# Side-chain changes in a minibinder against free methionine-R-sulfoxide reductase

The starting design is a helical minibinder of 64 residues, modelled against a mostly helical surface of free methionine-R-sulfoxide reductase from Mycoplasmatota. All structures and outcomes here are computed predictions, and none has been tested experimentally.

Target sequence: MNKEQTYQELLTVMPVVLADTAYEISLLANFVALIHQMLPDVSWTGIYLNKEEILILGPFQGKVACTVIPFNRGVCGASATERRTIVVPNVHRFSGHIACDEGTMSEIVVPLIINGELFGVLDLDSYSENRFDETDQKYLEKSADILISYLQKLNQ

Starting binder sequence: MTRKEAIKLVRYNIKEIIKAIKDYVKELRGKGATTEDILNDDEYNWLMRTLSIFINVLKKLLAM

Backbone model:
Amino acid sequence: MNKEQTYQELLTVMPVVLADTAYEISLLANFVALIHQMLPDVSWTGIYLNKEEILILGPFQGKVACTVIPFNRGVCGASATERRTIVVPNVHRFSGHIACDEGTMSEIVVPLIINGELFGVLDLDSYSENRFDETDQKYLEKSADILISYLQKLNQ
Amino acid sequence: MTRKEAIKLVRYNIKEIIKAIKDYVKELRGKGATTEDILNDDEYNWLMRTLSIFINVLKKLLAM
Repeated sequence: MNKEQTYQELLTVMPVVLADTAYEISLLANFVALIHQMLPDVSWTGIYLNKEEILILGPFQGKVACTVIPFNRGVCGASATERRTIVVPNVHRFSGHIACDEGTMSEIVVPLIINGELFGVLDLDSYSENRFDETDQKYLEKSADILISYLQKLNQ
Repeated sequence: MTRKEAIKLVRYNIKEIIKAIKDYVKELRGKGATTEDILNDDEYNWLMRTLSIFINVLKKLLAM
């Protein structure tokens, strides 16, 4: 099954899965779990939450991870500061990379922005080099938009 | 998308995923895979997880 088709399937089921709860922690947890279960060759999927310009570990799937990441440090910190998706084909060539799992070879980080404020970042790692590309960016940004819409409904 | 449209789309995807599983198992068998080889295969298990997700979603849609 090709990458495009996998993402179309993910987007098909995501609204149904996310509609199942009215609790923020459960919403974030199932969002991460769904992505992790459906995407092949992903070693870690998680959300870091913004707390006063420090990224704090939120719900995730995978190995034990770094619990705190400063803004502008690592791929997650860079994405948080720059407010943009960062695609890293090889983490060993990324200046300032923070290696929470020494086996990680590639990474993509998508910022989660609600009403102009950074809520957190969505982070995916792979043990494969070049795992993430412009297709992943496109669809993970669409997935983030869906998550944000559900998060905003909870604040009503 | 309406509930009816979602059910139709989810059912279509289940059919396509089952076909993908059958085709992949046939490919592995053609290469000499045993049943144990198939059950431990990463792609087989990924396809099976995807199928399980869609079946659970279909059950939720039908219960509405």

Binder helix 3 supplies most of the interface. Its W46 lies against target M1, T6 and P40 and hydrogen-bonds to the backbone of target M38. Further along, binder I53 meets target L34 and M38, binder F54 meets target E9 and V13, and binder V57 covers target V13 and V16. Binder K60 forms a salt bridge with target D20, and binder L61 rests on target V16. From helix 1, binder L9 touches target T12 and binder I17 touches target E9.

## Mutant 1

Binder I17, in helix 1, lies against target E9. Is a gain, a loss or no change in binding expected from I17→R?

Prediction: A large gain. R17 forms a salt bridge with target E9, whose negative charge probably suits arginine better than a hydrocarbon side chain. Binder R49 also gains contact with target Q37, and binder T50 and F54 with target M38. The change is carried forward.

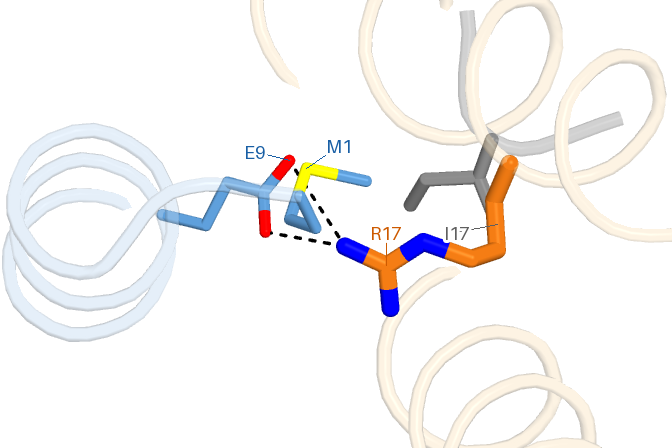
I17→R beside target M1 and E9, with the old side chain gray, the new one orange and target residues blue. The close-ups each come from a single predicted structure, whose polar contacts are dashed; the discussion ignores those that don't recur across predictions.

## Mutant 2

Binder W46 touches target M1, T6 and P40 and hydrogen-bonds to the target M38 backbone. What does W46→F do to target engagement?

Prediction: Probably weaker engagement. F46 contacts target M38 and P40, but the hydrogen bond is gone. Phenylalanine is smaller and lacks the indole NH, which may explain the loss. W46 stays.

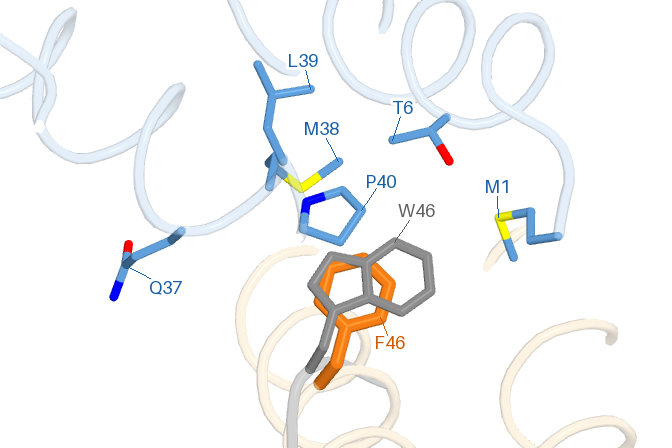
W46→F near target M1, T6, M38 and P40.

## Mutant 3

Binder R17 pairs with target E9, and binder L61 rests on target V16. Is R17→N with L61→I beneficial, detrimental or neutral?

Prediction: Strongly detrimental. The binder cannot be placed reliably, so there are no new contacts to interpret. Neutral asparagine cannot keep the salt bridge, and isoleucine branches closer to the backbone than leucine. Either could matter, and neither is kept.

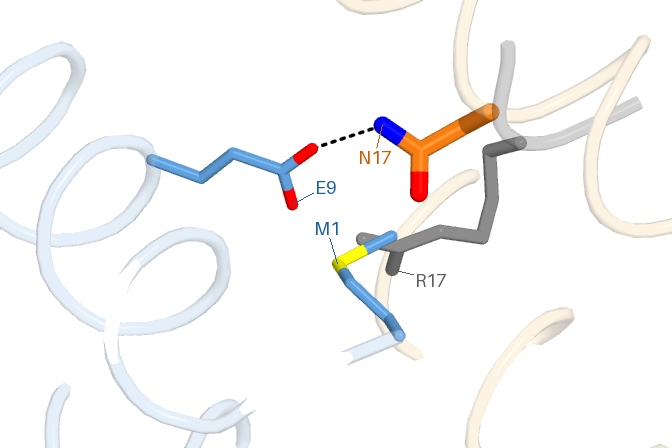
R17→N near target M1 and E9.

## Mutant 4

Binder A20, in helix 1, has no consistent target contact, while binder V57 covers target V13 and V16. Are A20→S and V57→L likely to hurt the interaction?

Prediction: Yes, they likely hurt it badly, and no dependable bound arrangement emerges. Leucine may crowd the target valines, or serine may weaken helix 1; the two effects cannot be separated here. Both changes are dropped.

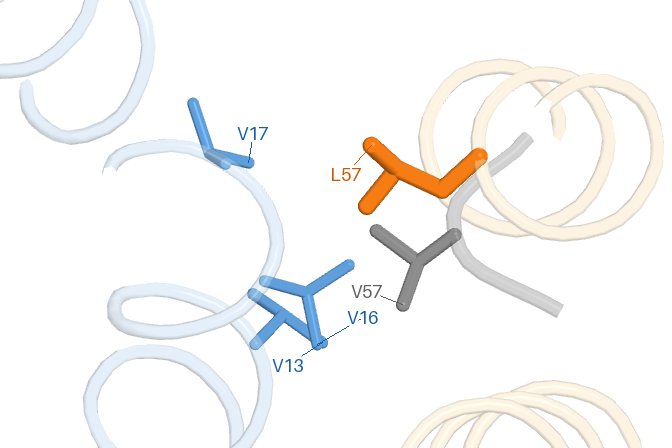
V57→L near target V13, V16 and V17.

## Mutant 5

In helix 3, binder I53 touches target L34, Q37 and M38, while binder N56 has no regular partner. Should I53→V with N56→F bring a gain, a loss or no change?

Prediction: A large gain. V53 keeps those neighbours and adds target V13, while F56 reaches target V17. Binder R17 now touches target M1, binder R49 hydrogen-bonds to the target L39 backbone, and binder K60 trades its salt bridge for a hydrogen bond to the target V16 backbone. Covering a valine with an aromatic ring plausibly helps, though neither change is tested alone. Both are carried forward.

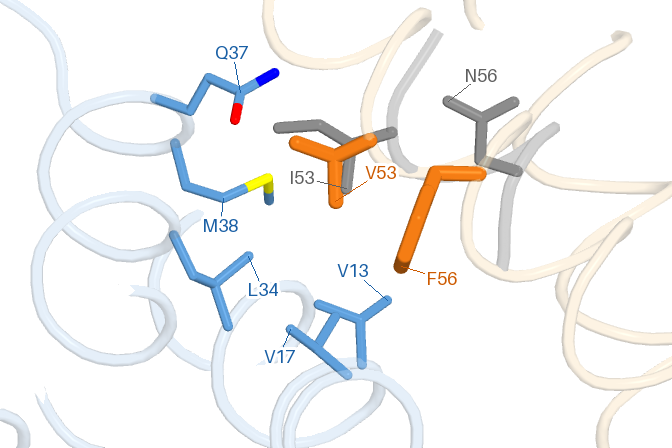
I53→V and N56→F with target V13, V17, L34, Q37 and M38.

## Mutant 6

Binder W46 now contacts target M1, P40 and the M38 backbone, and binder V57 still covers target V13 and V16. How do W46→M and V57→Y affect engagement?

Prediction: Probably much weaker engagement, with no trustworthy placement of the binder. Methionine cannot replace the indole's hydrogen bond, and tyrosine may be too bulky for the space valine fills. The best design so far is unchanged.

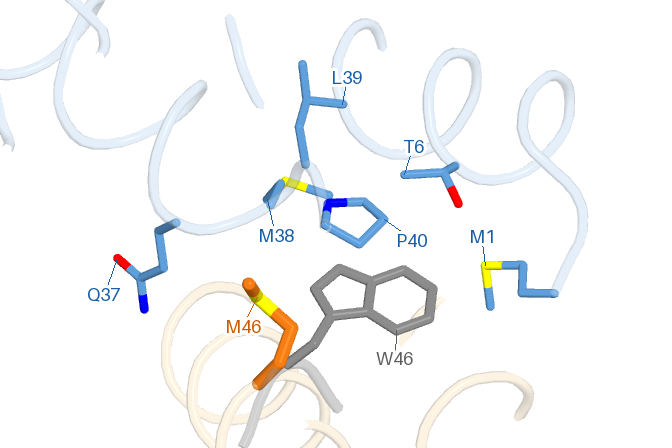
W46→M near target M1, T6, M38 and P40.

## Mutant 7

Binder R49, in helix 3, lies along target Q37 and hydrogen-bonds to the backbone of target Q37 and L39. Binder L61 touches target V16. Which label fits R49→D with L61→A: beneficial, detrimental or neutral?

Prediction: Detrimental. D49 only grazes target Q37, and A61 hardly reaches target V16, although binder M1 gains contact with target T12. Both new side chains are probably too short, and aspartate also lacks arginine's hydrogen-bond donors. Neither is kept.

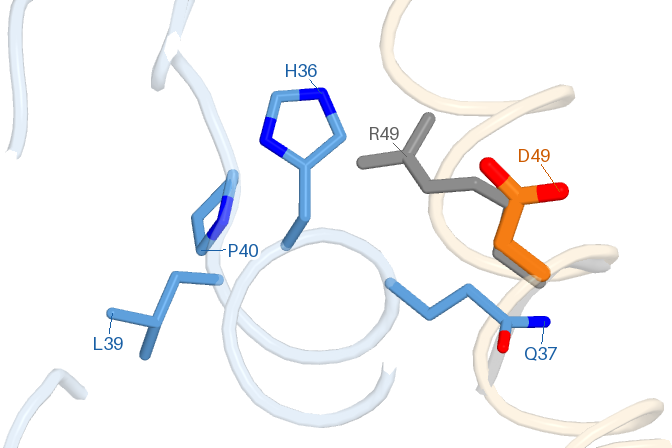
R49→D near target H36, Q37, L39 and P40.

## Mutant 8

Binder L61 rests on target V16, and binder M64, in the terminal loop, brushes target A19 and D20. Would you expect L61→W with M64→G to hurt the interaction?

Prediction: Yes, probably severely. W61 still contacts target V16, but G64 has no lasting contact. Binder K60 regains its salt bridge with target D20 while losing hydrogen bonds to the backbone of target V16, V17 and A19. The bulky ring or the flexible glycine may unsettle this end of the helix. Both are dropped.

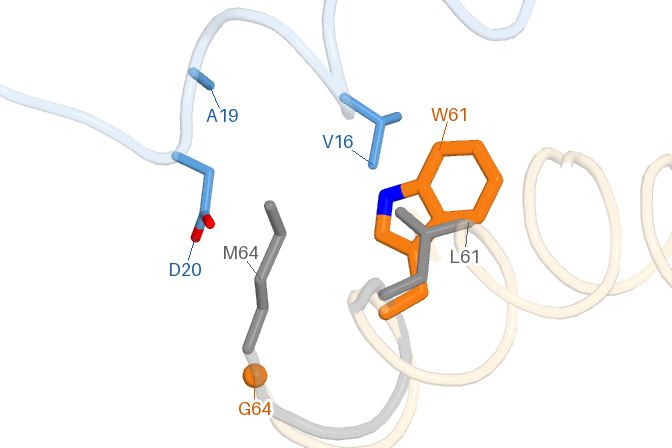
L61→W and M64→G with target V16, A19 and D20.

## Mutant 9

Binder N13, in helix 1, makes no consistent contact, while binder V53 touches target V13, L34, Q37 and M38. Gain, loss or no change from N13→M with V53→A?

Prediction: A gain. M13 lies against target E9 and T12, while A53 keeps only target M38. Methionine's added reach may outweigh the lost packing, or helix-favoring alanine may itself help. Both changes enter the best design so far.

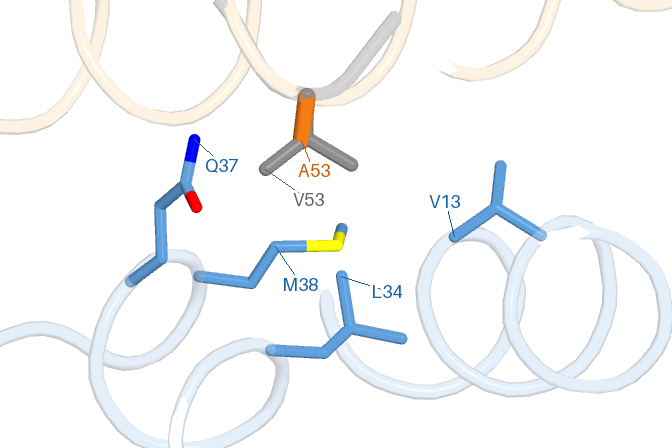
V53→A near target V13, L34, Q37 and M38.

## Mutant 10

In helix 3, binder L47 grazes target M1. Binder R49 lies along target Q37, hydrogen-bonds to the backbone of target Q37 and L39, and bonds to Q37 through its own backbone too. What follows for engagement from L47→M with R49→K?

Prediction: Probably weaker engagement. M47 has no stable contact, and K49 retains only the bond from its own backbone. Lysine preserves the charge, so arginine's branched hydrogen-bonding group may be what matters, though M47 could contribute. Neither change is kept.

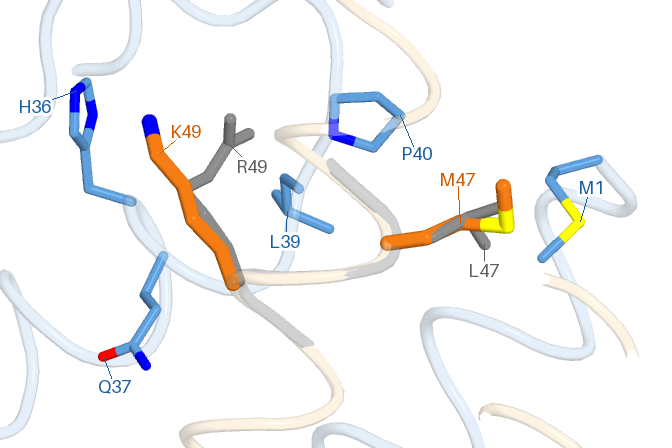
R49→K and L47→M with target M1, Q37 and L39.

## Mutant 11

Binder E43, in helix 3, has no regular contact with the target. Is E43→R best called beneficial, detrimental or neutral?

Prediction: Neutral, or nearly so. R43 only brushes target M1, so this position seems too peripheral for a charge reversal to matter. E43 stays.

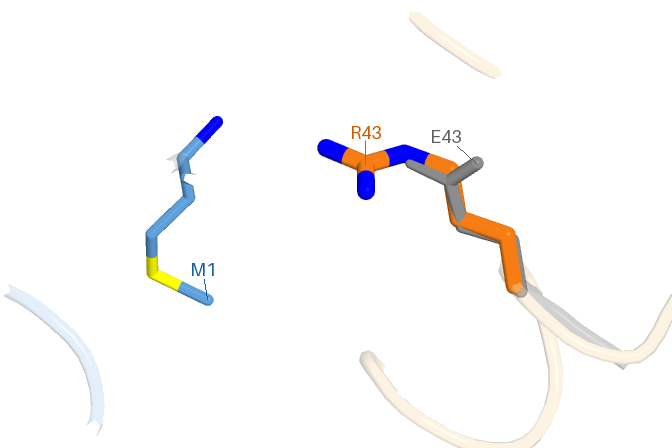
E43→R near target M1.

## Mutant 12

Binder L61 sits against target V16. Could you say whether L61→K is likely to hurt the interaction?

Prediction: Yes, it likely hurts a great deal. K61 still reaches target V16, but binder L9 loses contact with target T12. A charged side chain is probably a poor partner for this nonpolar spot, even when the contact persists. L61 stays.

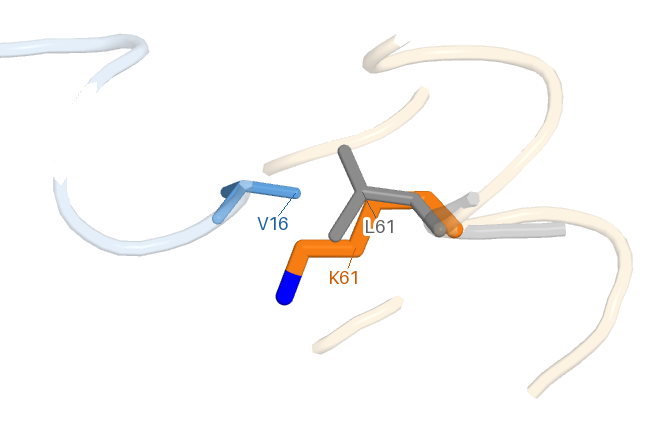
L61→K beside target V16.

## Mutant 13

Binder W46 contacts target M1, T6, P40 and the M38 backbone, and binder V57 meets target V13 and V16. Do W46→I and V57→F give a gain, a loss or no change?

Prediction: A large loss, leaving the binder's position uncertain. Isoleucine lacks the indole's broad face and hydrogen-bond donor, and phenylalanine may overfill position 57. Without reliable contacts both explanations are tentative. Neither change is kept.

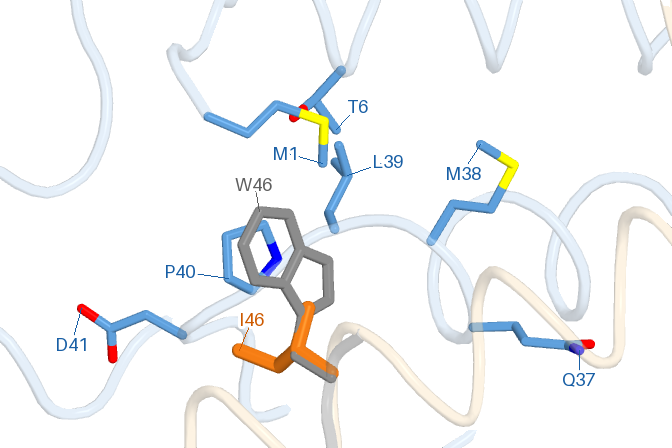
W46→I, with the mutant laid onto the earlier design's pose, near target M1, T6, M38 and P40.

## Mutant 14

Binder L47 lightly touches target M1, while binder F54 lies against target E9, V13 and M38. What is the consequence of L47→Y with F54→R for engagement?

Prediction: Probably much weaker engagement. Y47 finds no steady partner, and R54 exchanges the ring's packing for a salt bridge with target E9. Binder A53 gains target Q37, but binder L9 and M13 lose target T12, and binder R17 loses target M1. Since R17 already pairs with that glutamate, another salt bridge may be poor compensation, though Y47 could share the blame. Both changes are dropped.

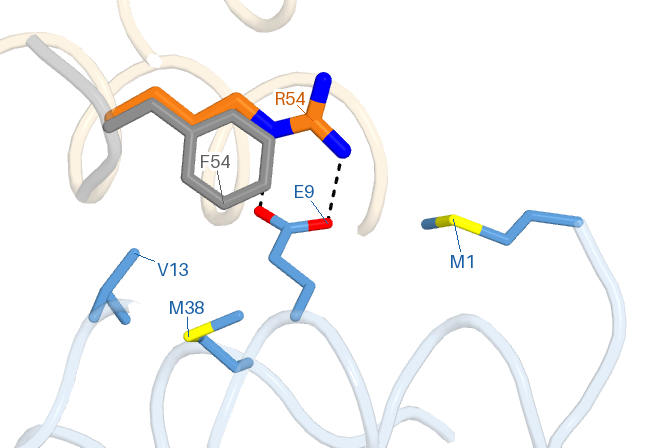
F54→R near target M1, E9, V13 and M38.

## Mutant 15

Binder L9 touches target T12, and binder R49 hydrogen-bonds with target Q37 and L39. Would you label L9→K with R49→T beneficial, detrimental or neutral?

Prediction: Detrimental. K9 still meets target T12. T49 keeps its packing and its own backbone's bond with target Q37, but loses the bonds to the target backbone. Binder W46 also loses target T6, and binder A53 loses target M38. Threonine's short reach is a plausible cause, although K9 may contribute. Neither is kept.

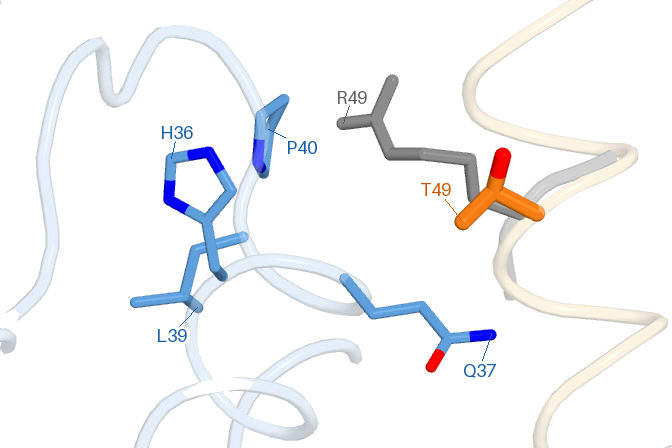
R49→T near target H36, Q37, L39 and P40.

## Mutant 16

Binder W46 spans target M1, T6 and P40 and hydrogen-bonds to the target M38 backbone. Is W46→A likely to hurt the interaction?

Prediction: Yes, probably greatly. A46 makes only faint contact with target M1 and P40, and the hydrogen bond disappears. Binder L47 settles against target M1, but apparently cannot make up for the missing ring. W46 stays.

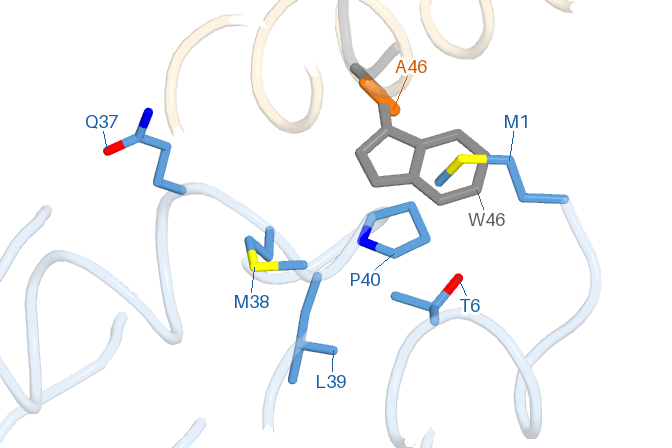
W46→A near target M1, T6, M38 and P40.

## Mutant 17

Binder R49 lies along target Q37 and hydrogen-bonds with target Q37 and L39. Gain, loss or no change from R49→V?

Prediction: A loss. V49 keeps its packing and its own backbone's bond with target Q37, but its side chain cannot donate hydrogen bonds. Binder W46 again loses target T6, and binder A53 loses target M38. This isolated change suggests that arginine's bonds to the target backbone help seat the neighbouring residues. R49 stays.

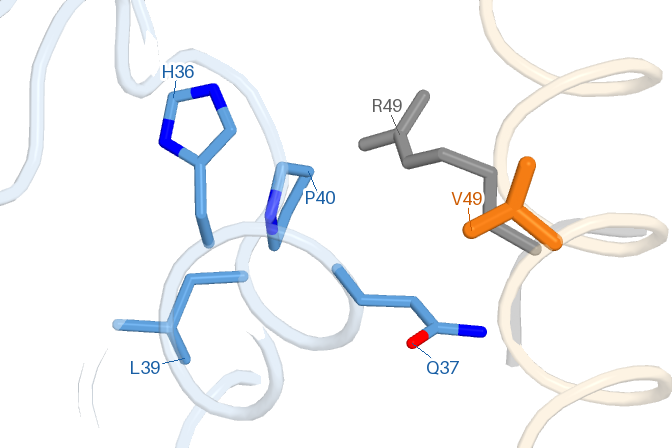
R49→V near target H36, Q37, L39 and P40.

## What this target wants from a binder

The best design overall is mutant 9, which carries I17→R, N56→F, N13→M and I53→A (by way of valine). It is predicted to be far better than the start, and its interface is modelled with confidence.

Final binder sequence: MTRKEAIKLVRYMIKERIKAIKDYVKELRGKGATTEDILNDDEYNWLMRTLSAFIFVLKKLLAM

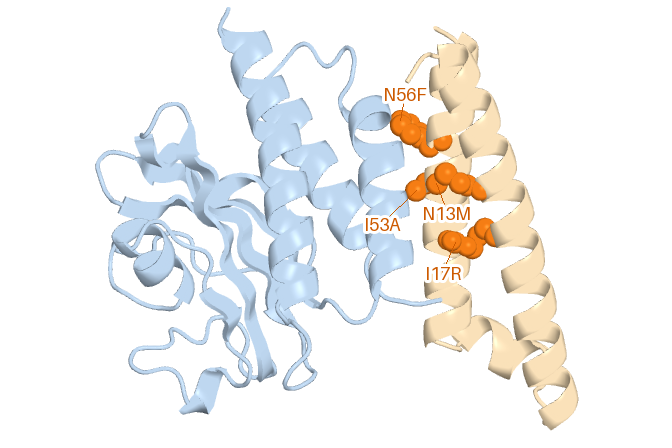
The final complex, with the target pale blue, the binder pale orange and side chains that differ from the start as orange spheres.

The predictions favor a largely nonpolar face on binder helix 3, with hydrogen bonds to the target backbone at both ends. At one end, they favor tryptophan at binder position 46, covering target M1, T6 and P40 and bonding to target M38, and arginine at 49, bonding to target Q37 and L39. At the other, binder K60 bonds to target V16, V17 and A19, and leucine at 61 covers target V16.

In between, binder T50 and a small residue at 53 meet target M38, while binder F54, F56 and V57 cover the patch formed by target V13, V16, V17 and M38. On helix 1, the predictions favor arginine at 17 opposite target E9, with binder L9 and M13 against target T12. Support for the choices at 13, 53 and 56 comes only from paired changes.

The predictions argue against shrinking binder W46, replacing R49 or putting lisine's positive charge at 61. Paired changes also suggest avoiding larger side chains at 57, arginine at 54 and the loss of the charge at 17.